Engineer: What is the target?

Analyst: It is a GNAT family acetyltransferase from Halobacteria, possibly one domain of a larger protein. The site combines an exposed strand with nearby aromatic and charged side chains. All structures and outcomes here are computed, and no experiment backs them.

Engineer: The target sequence is: MTDLLESSSLSVRRVEQADAPALATLYRRAYQTAADEGFPSNMVDIEADTVSSWLERDATTILAETEADTPIGTARLLEERDVPYAERLAVDPDWQGQGIGAQLMDQLESIAQEKGYDRVQLSTYTGHPFLLEWYRNRGYERTETREVADRPYDMCSMEKPL

The starting design, an 81-residue minibinder, is: RSVLDGLSPENRAKAKAIIKRLIKENGVQVYYGKVKSPTILEIAVSESEGGYPVPVELNLDAPDPEAQLRAKLREKGVLKN

Predicted complex (target, then binder):
């Protein structure tokens, strides 16, 4: 048995512009699952050209791959403001529940720390059955809740000191 | 119990119409902030496919509130056209 799926042999790397189509596919798949759970968004239809434009911004985007170079998870740190903002954490639905999200967040937080940032902000669905507690267990504390126009859910802002 | 209950029924309808057009035409996400006065609604707007929400005020008493809002969003880099 190859243990590619059962091992800790994940690699995480910075994305390049050529990764935009793979990222778009990963986002569509992950956000369709979120939409099915009651969190609809335009991410279910995201296009590679739009992702390409995101990769031009002041941000660090990382990609988790298997040993066979199959993309299975991504997250990004938006650095356009004084406090960096973690966003677009997405794990391929076929790979969820294996700690990939935690590994991606560990890498983003490490990157923010190495760059001299003293905290990280993010937002998550207030009504999600587990994400709010998951982020709290990682050291994020709730700061603000906002109603989202034309969506059936609220978003909760959170912040973690590094 | 929406944050918009702090606006008059007329201004609430006006704000919702402006925001709905903004979302439809530009694919942005809009977060409600607070009602600062009967005519001033704070919102935050992000590009539909990413980006941190950028706070902006919607002034419902402006001569053309939608045009003013769009101009502010272009100035902040949220709208491209």
């Amino acid at each position: 048995m190859t243990d590619l799926l059962e091992s800790s042999s994940l690699s995480v790397r910075r994305v390049e512009q050529a990764d935009a189509p793979a990222l778009a596919t990963l986002y569509r798949r992950a956000y369709q699952t979120a939409a099915d759970e009651g969190f609809p968004s335009n991410m279910v239809d995201i296009e590679a050209d739009t992702v390409s434009s995101w990769l031009e911004r002041d941000a660090t985007t990382i990609l988790a791959e298997t040993e066979a170079d199959t993309p299975i998870g991504t997250a990004r740190l938006l650095e356009e403001r004084d406090v960096p903002y973690a966003e677009r954490l997405a794990v391929d639905p076929d790979w969820q529940g294996q700690g990939i999200g935690a590994q991606l967040m560990d890498q983003l937080e490490s990157i923010a720390q190495e760059k001299g940032y003293d905290r990280v902000q993010l937002s998550t669905y207030t009504g999600h059955p587990f994400l709010l507690e998951w982020y709290r267990n990682r050291g994020y504390e709730r700061t603000e809740t906002r109603e989202v126009a034309d969506r059936p859910y609220d978003m909760c802002s959170m912040e973690k000191p590094l | 119990r929406s944050v918009l209950d702090g606006l008059s029924p007329e201004n609430r309808a006006k704000a919702k119409a402006i925001i709905k057009r903004l979302i439809k035409e530009n694919g942005v996400q809009v977060y409600y902030g607070k009602v600062k006065s009967p005519t001033i609604l704070e919102i935050a707007v992000s590009e539909s496919e990413g980006g941190y929400p950028v706070p902006v005020e919607l002034n419902l008493d402006a001569p053309d509130p939608e045009a003013q809002l769009r101009a502010k969003l272009r100035e902040k880099g949220v709208l491209k056209n």

How do they meet?

Analyst: The binder's first strand pairs with the target, Val30 making a backbone hydrogen bond with target Ala149 and Tyr32 with target Glu147. Between them, binder Tyr31 rests against target Arg146, Val148 and Met155. A binder loop spanning Glu47 to Pro53 reaches target Met43, Arg57, Arg81 and Tyr85.

Engineer: The first trial is Y32H. Besides pairing backbones, that tyrosine lies against target Glu147 and Ala149. What happens?

Analyst: It comes out behind the start in the prediction, and the binder can no longer be placed reliably. Histidine has the same backbone groups, so its smaller, more polar ring may cover the target strand less well.

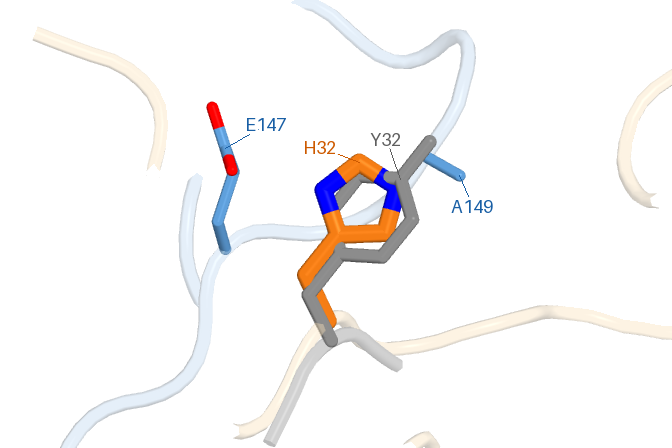
Y32H beside target Glu147 and Ala149, with the old side chain gray, the new one orange and target residues blue. These views use one predicted model apiece and draw its polar contacts as dashes; the discussion ignores those that don't recur across predictions.

Engineer: What about P53M? This loop proline sits against target Tyr85.

Analyst: The prediction puts it far ahead, making it the current lead. Met53 only grazes target Tyr85, Ser123, Arg146 and Met155, but binder Glu47 gains a hydrogen bond to target Trp54, and binder Ser48 settles against target Met43. Removing proline's backbone constraint may let the whole loop seat better.

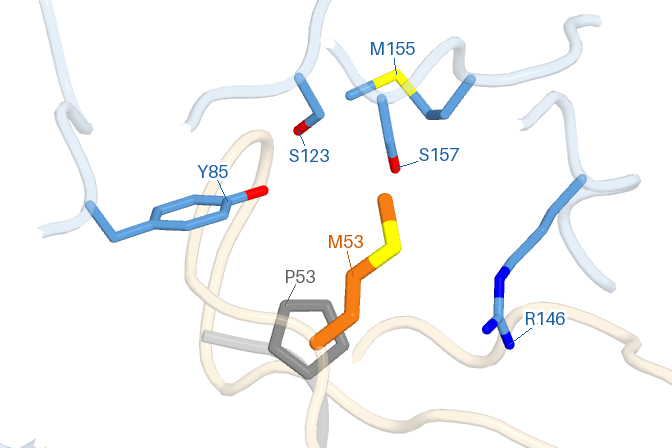
P53M with target Tyr85, Ser123, Arg146, Met155 and Ser157.

Engineer: On that lead, S48E changes a serine that touches target Met43 and Trp54 and hydrogen-bonds to target Arg88.

Analyst: That comes out far behind, with no dependable docked arrangement. Glutamate could in principle pair with the arginine, but it is probably too long and too charged for a spot against methionine and tryptophan.

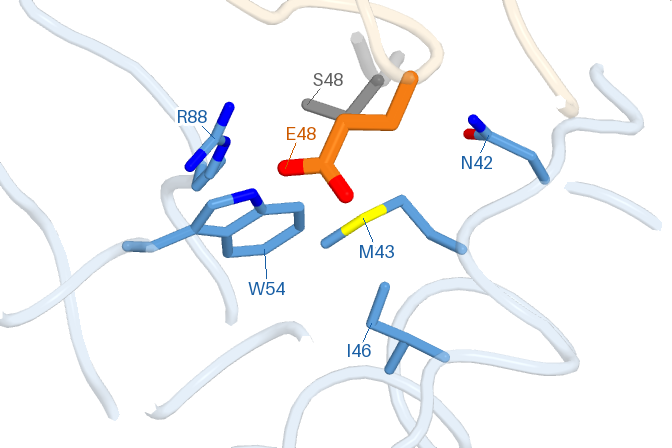
S48E laid onto the earlier pose, with target Asn42, Met43, Ile46, Trp54 and Arg88.

Engineer: How does G50I fare? The loop glycine just brushes target Tyr85, Glu87, Ser123 and Met155.

Analyst: It falls far behind the current lead, and its placement becomes uncertain. Light contact need not mean spare room: a branched side chain may crowd the target or prevent a bend that glycine allows.

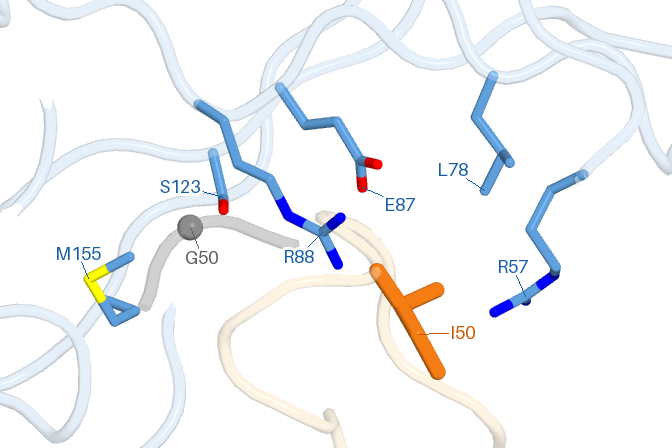
G50I laid onto the earlier pose, with target Arg57, Leu78, Glu87, Arg88, Ser123 and Met155.

Engineer: I23V shortens a residue in the binder's first helix that leans on target Ala149 and Asp150.

Analyst: In the prediction, this variant comes out behind. Val23 keeps no consistent contact with the target, which suggests that isoleucine's extra carbon supplies the reach.

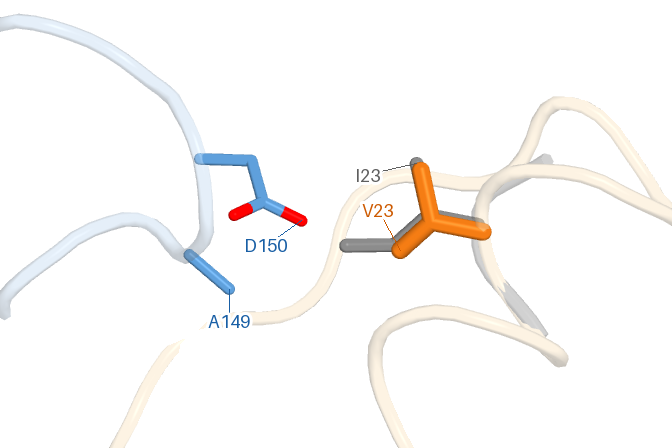
I23V with target Ala149 and Asp150.

Engineer: And Y32W, at the tyrosine that pairs with target Glu147 and covers it and Ala149?

Analyst: Tryptophan lands far behind, without a trustworthy model of the complex. Since both a smaller and a larger ring lose ground, tyrosine's particular shape, or perhaps its hydroxyl, seems to matter.

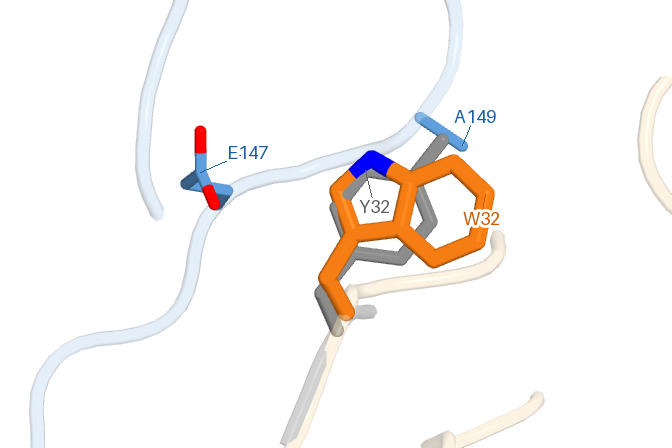
Y32W laid onto the earlier pose, with target Glu147 and Ala149.

Engineer: Take E49N. In the current lead, this loop glutamate lies against target Tyr31, Ser41 and Tyr125. Its backbone hydrogen-bonds to target Asn42, and it also bonds to target Tyr125 and Tyr153.

Analyst: The variant comes out far behind, and the prediction cannot settle where it sits. Asparagine is short and polar, so it may miss glutamate's hydrogen bonds while offering the aromatic rings little nonpolar surface in return.

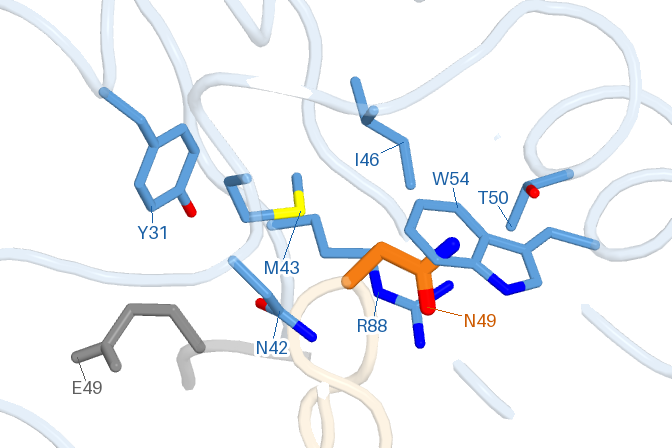
E49N laid onto the earlier pose, with target Tyr31, Asn42, Met43, Ile46, Thr50, Trp54 and Arg88.

Engineer: What does V3T+G6K+G51A do? Binder Val3 bonds through its backbone to target Glu147, Gly6 has no regular target partner, and Gly51 skims target Tyr85 and Glu87.

Analyst: Together they come out ahead and become the current lead. Thr3 keeps the backbone bond and adds a side-chain hydrogen bond to target Glu147. Lys6 stays clear of the interface, while Ala51 lightly touches the same residues plus target Arg88. Binder Glu47 also gains a salt bridge to that arginine. The added polar contacts plausibly help, but no single mutation can take the credit.

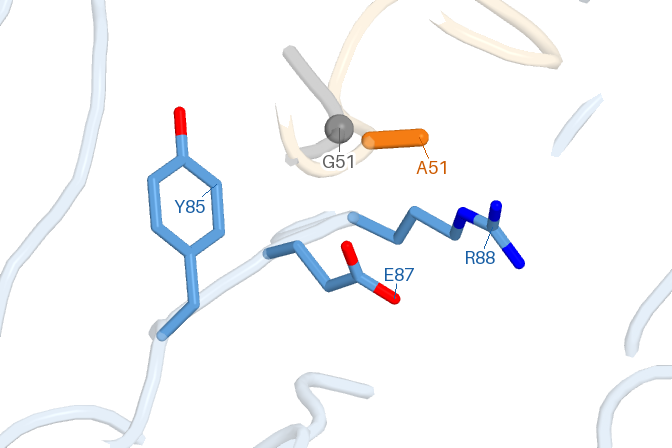
G51A with target Tyr85, Glu87 and Arg88.

Engineer: K80F replaces a lysine near the binder's C-terminus that has no lasting contact with the target.

Analyst: It comes out behind the new lead. Phe80 finds no lasting contact either, so the contacts do not explain the drop.

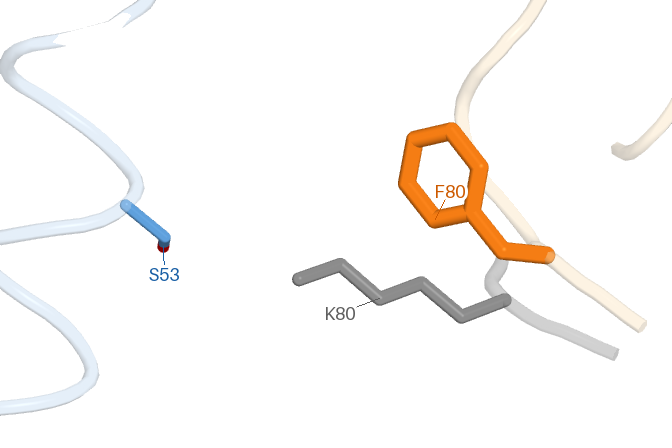
K80F with target Ser53.

Engineer: What of E47G? That glutamate hydrogen-bonds to target Trp54 and forms salt bridges with target Arg57 and Arg88.

Analyst: The prediction places it behind. Gly47 loses those contacts and the binder shifts. Binder Met53 now rests on target Tyr85, but binder Gly27 loses its backbone bond to target Asn42, Ser48 leaves target Trp54, and Glu49 leaves target Ser41. The acid probably anchors the loop against the arginines.

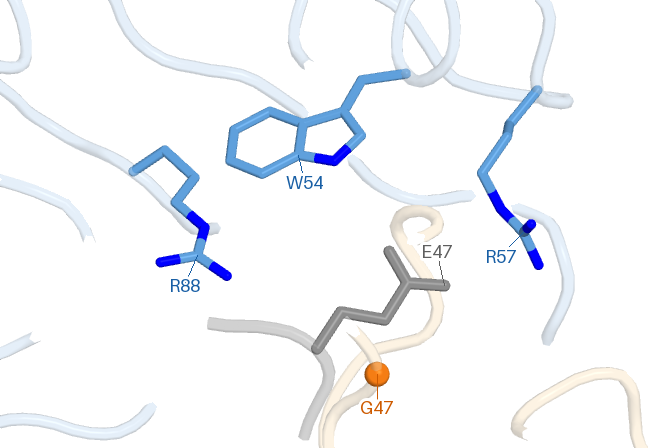
E47G with target Trp54, Arg57 and Arg88.

Engineer: K20S changes a lysine in the binder's first helix that grazes target Asp150.

Analyst: The two come out level, and the current lead stays. Ser20 grazes the same aspartate, so the lysine's charge seems to contribute little.

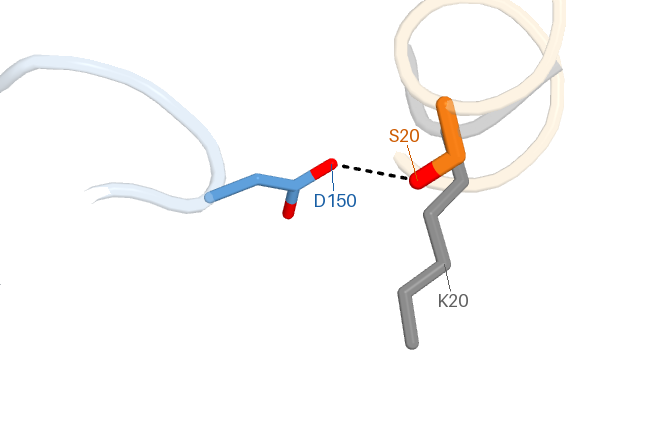
K20S with target Asp150.

Engineer: How about Y52F? This loop tyrosine nestles against target Leu78, Arg81 and Tyr85, with a backbone hydrogen bond to target Glu87.

Analyst: It comes out far behind in the prediction. Phe52 keeps the backbone bond and the contacts with Leu78 and Arg81, but loses Tyr85. Binder Glu49 gains a salt bridge to target Arg151, while binder Gly27, Glu47 and Ser48 lose their links to target Asn42, Arg88 and Trp54, respectively. The hydroxyl may help position the loop, though it has no evident hydrogen-bond partner on the target.

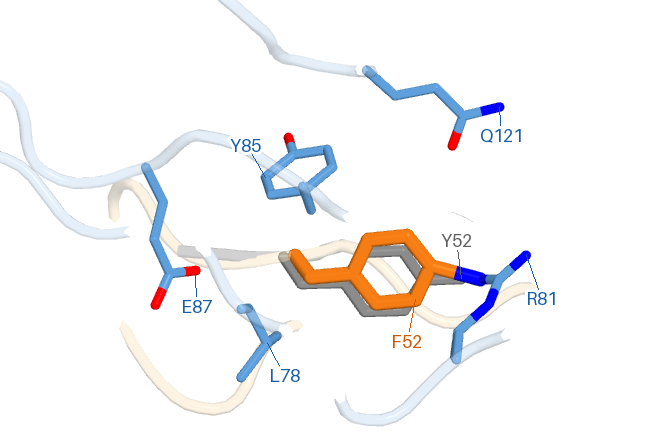
Y52F with target Leu78, Arg81, Tyr85, Glu87 and Gln121.

Engineer: With E49V, the glutamate being replaced still touches target Tyr31, Ser41 and Tyr125, and hydrogen-bonds to target Tyr125 and, through its backbone, Asn42.

Analyst: Valine comes out ahead and is carried forward as the current lead. It gives up those hydrogen bonds but keeps the packing and adds target Met155. Binder Gln29 also gains a hydrogen bond to target Tyr153. This pocket seems to reward nonpolar surface, which valine supplies, glutamate's carbon chain partly supplies and asparagine largely lacks.

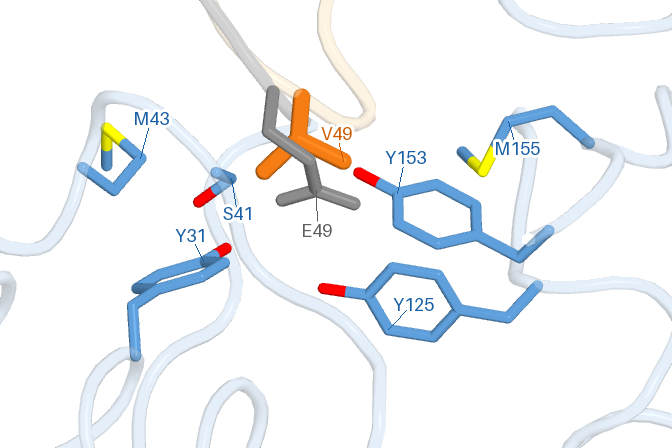
E49V with target Tyr31, Ser41, Met43, Tyr125, Tyr153 and Met155.

Engineer: S48G removes the serine side chain that sits against target Met43 and Trp54 and bonds to target Arg88.

Analyst: That leaves the design behind in the prediction. Gly48 only brushes target Asn42 and Arg88. New contacts from binder Ala44 to target Arg146 and binder Lys80 to target Ser53 do not make up the difference. With glutamate also losing here, a small side chain that can hydrogen-bond looks like the best fit.

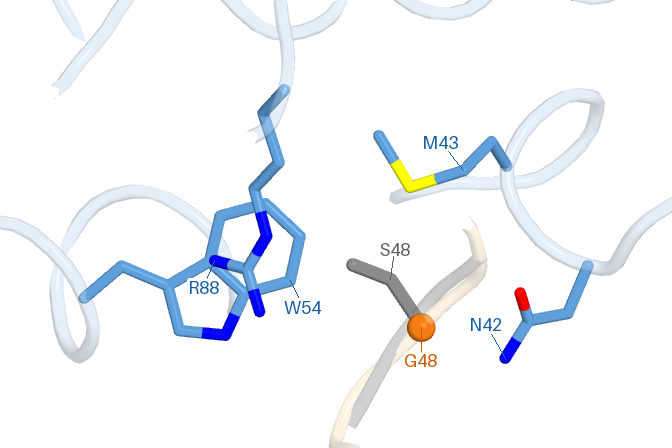
S48G with target Asn42, Met43, Trp54 and Arg88.

Engineer: What about A44I+E47M+V49T? Ala44, in the binder's second strand, skims target Arg146. Glu47 pairs with target Arg57 and Arg88 and has a backbone bond to target Asn42. Val49 sits among target Tyr31, Ser41, Tyr125 and Met155.

Analyst: The combination comes out far behind, and the binder moves. Ile44 still only skims Arg146, Met47 has no stable partner, and Thr49 relocates to lie against target Trp54 and bond to target Arg57. Binder Gln29 trades hydrogen bonds with target Arg151 and Tyr153 for contact with target Val148, and binder Ser48 leaves target Met43. Losing the acid and making position 49 polar could both hurt, but this trial cannot separate the three mutations.

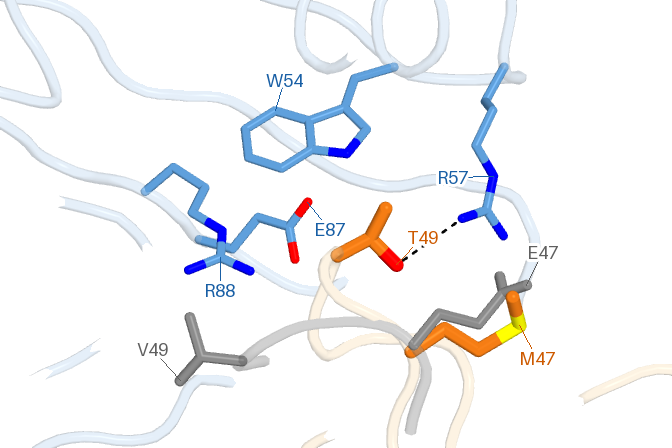
V49T and E47M with target Trp54, Arg57, Glu87 and Arg88, the old binder laid onto the new pose.

Engineer: And K80L? In the current lead, that lysine lightly touches target Ser53.

Analyst: It comes out about even, so the lysine stays. Leu80 has no consistent target contact, and binder Glu47 picks up a hydrogen bond to target Trp54. Neither leucine nor phenylalanine finds a foothold here, and why only phenylalanine loses ground is unclear.

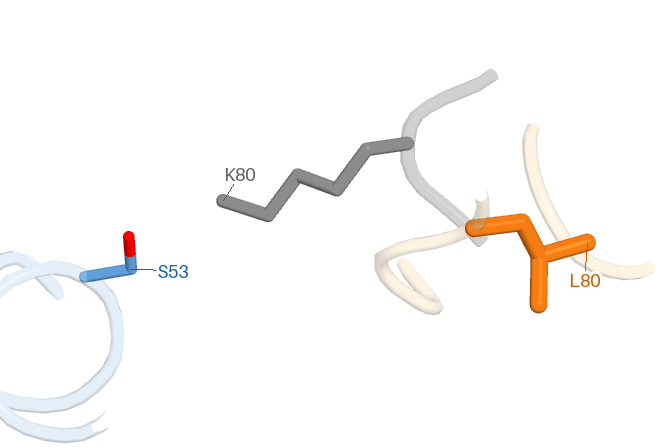
K80L with target Ser53.

Engineer: Which design is best overall?

Analyst: The one carrying V3T+G6K+E49V+G51A+P53M comes out far ahead of the start, with a confidently predicted interface. Its sequence is: RSTLDKLSPENRAKAKAIIKRLIKENGVQVYYGKVKSPTILEIAVSESVGAYMVPVELNLDAPDPEAQLRAKLREKGVLKN

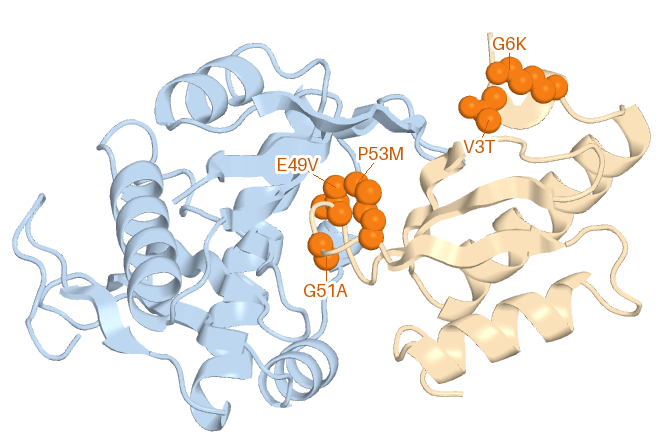
The final complex, with the target pale blue, the binder pale orange and side chains that differ from the start as orange spheres.

Engineer: So what does this target want from a binder?

Analyst: The predictions favor a paired strand and a closely fitted loop. Along the strand, binder Val30 and Tyr32 pair with target Ala149 and Glu147, and binder Tyr31 covers target Arg146, Val148 and Met155. Around them, binder Ile23 supplies nonpolar reach, while Thr3, Gly27 and Gln29 add hydrogen bonds.

In the binder's loop, they favor an acid at 47 for target Arg57 and Arg88, a small hydroxyl side chain at 48, a compact nonpolar one at 49, glycine at 50 and tyrosine at 52. Methionine is preferred to proline at 53, despite little direct contact.

The changes to avoid, by these predictions, are exchanging tyrosine for other rings at 32 or 52, shortening 23, removing the acid at 47, using glutamate or glycine at 48, placing asparagine at 49 and adding bulk at 50. The substitutions tried at binder positions 20 and 80 offer no predicted gain.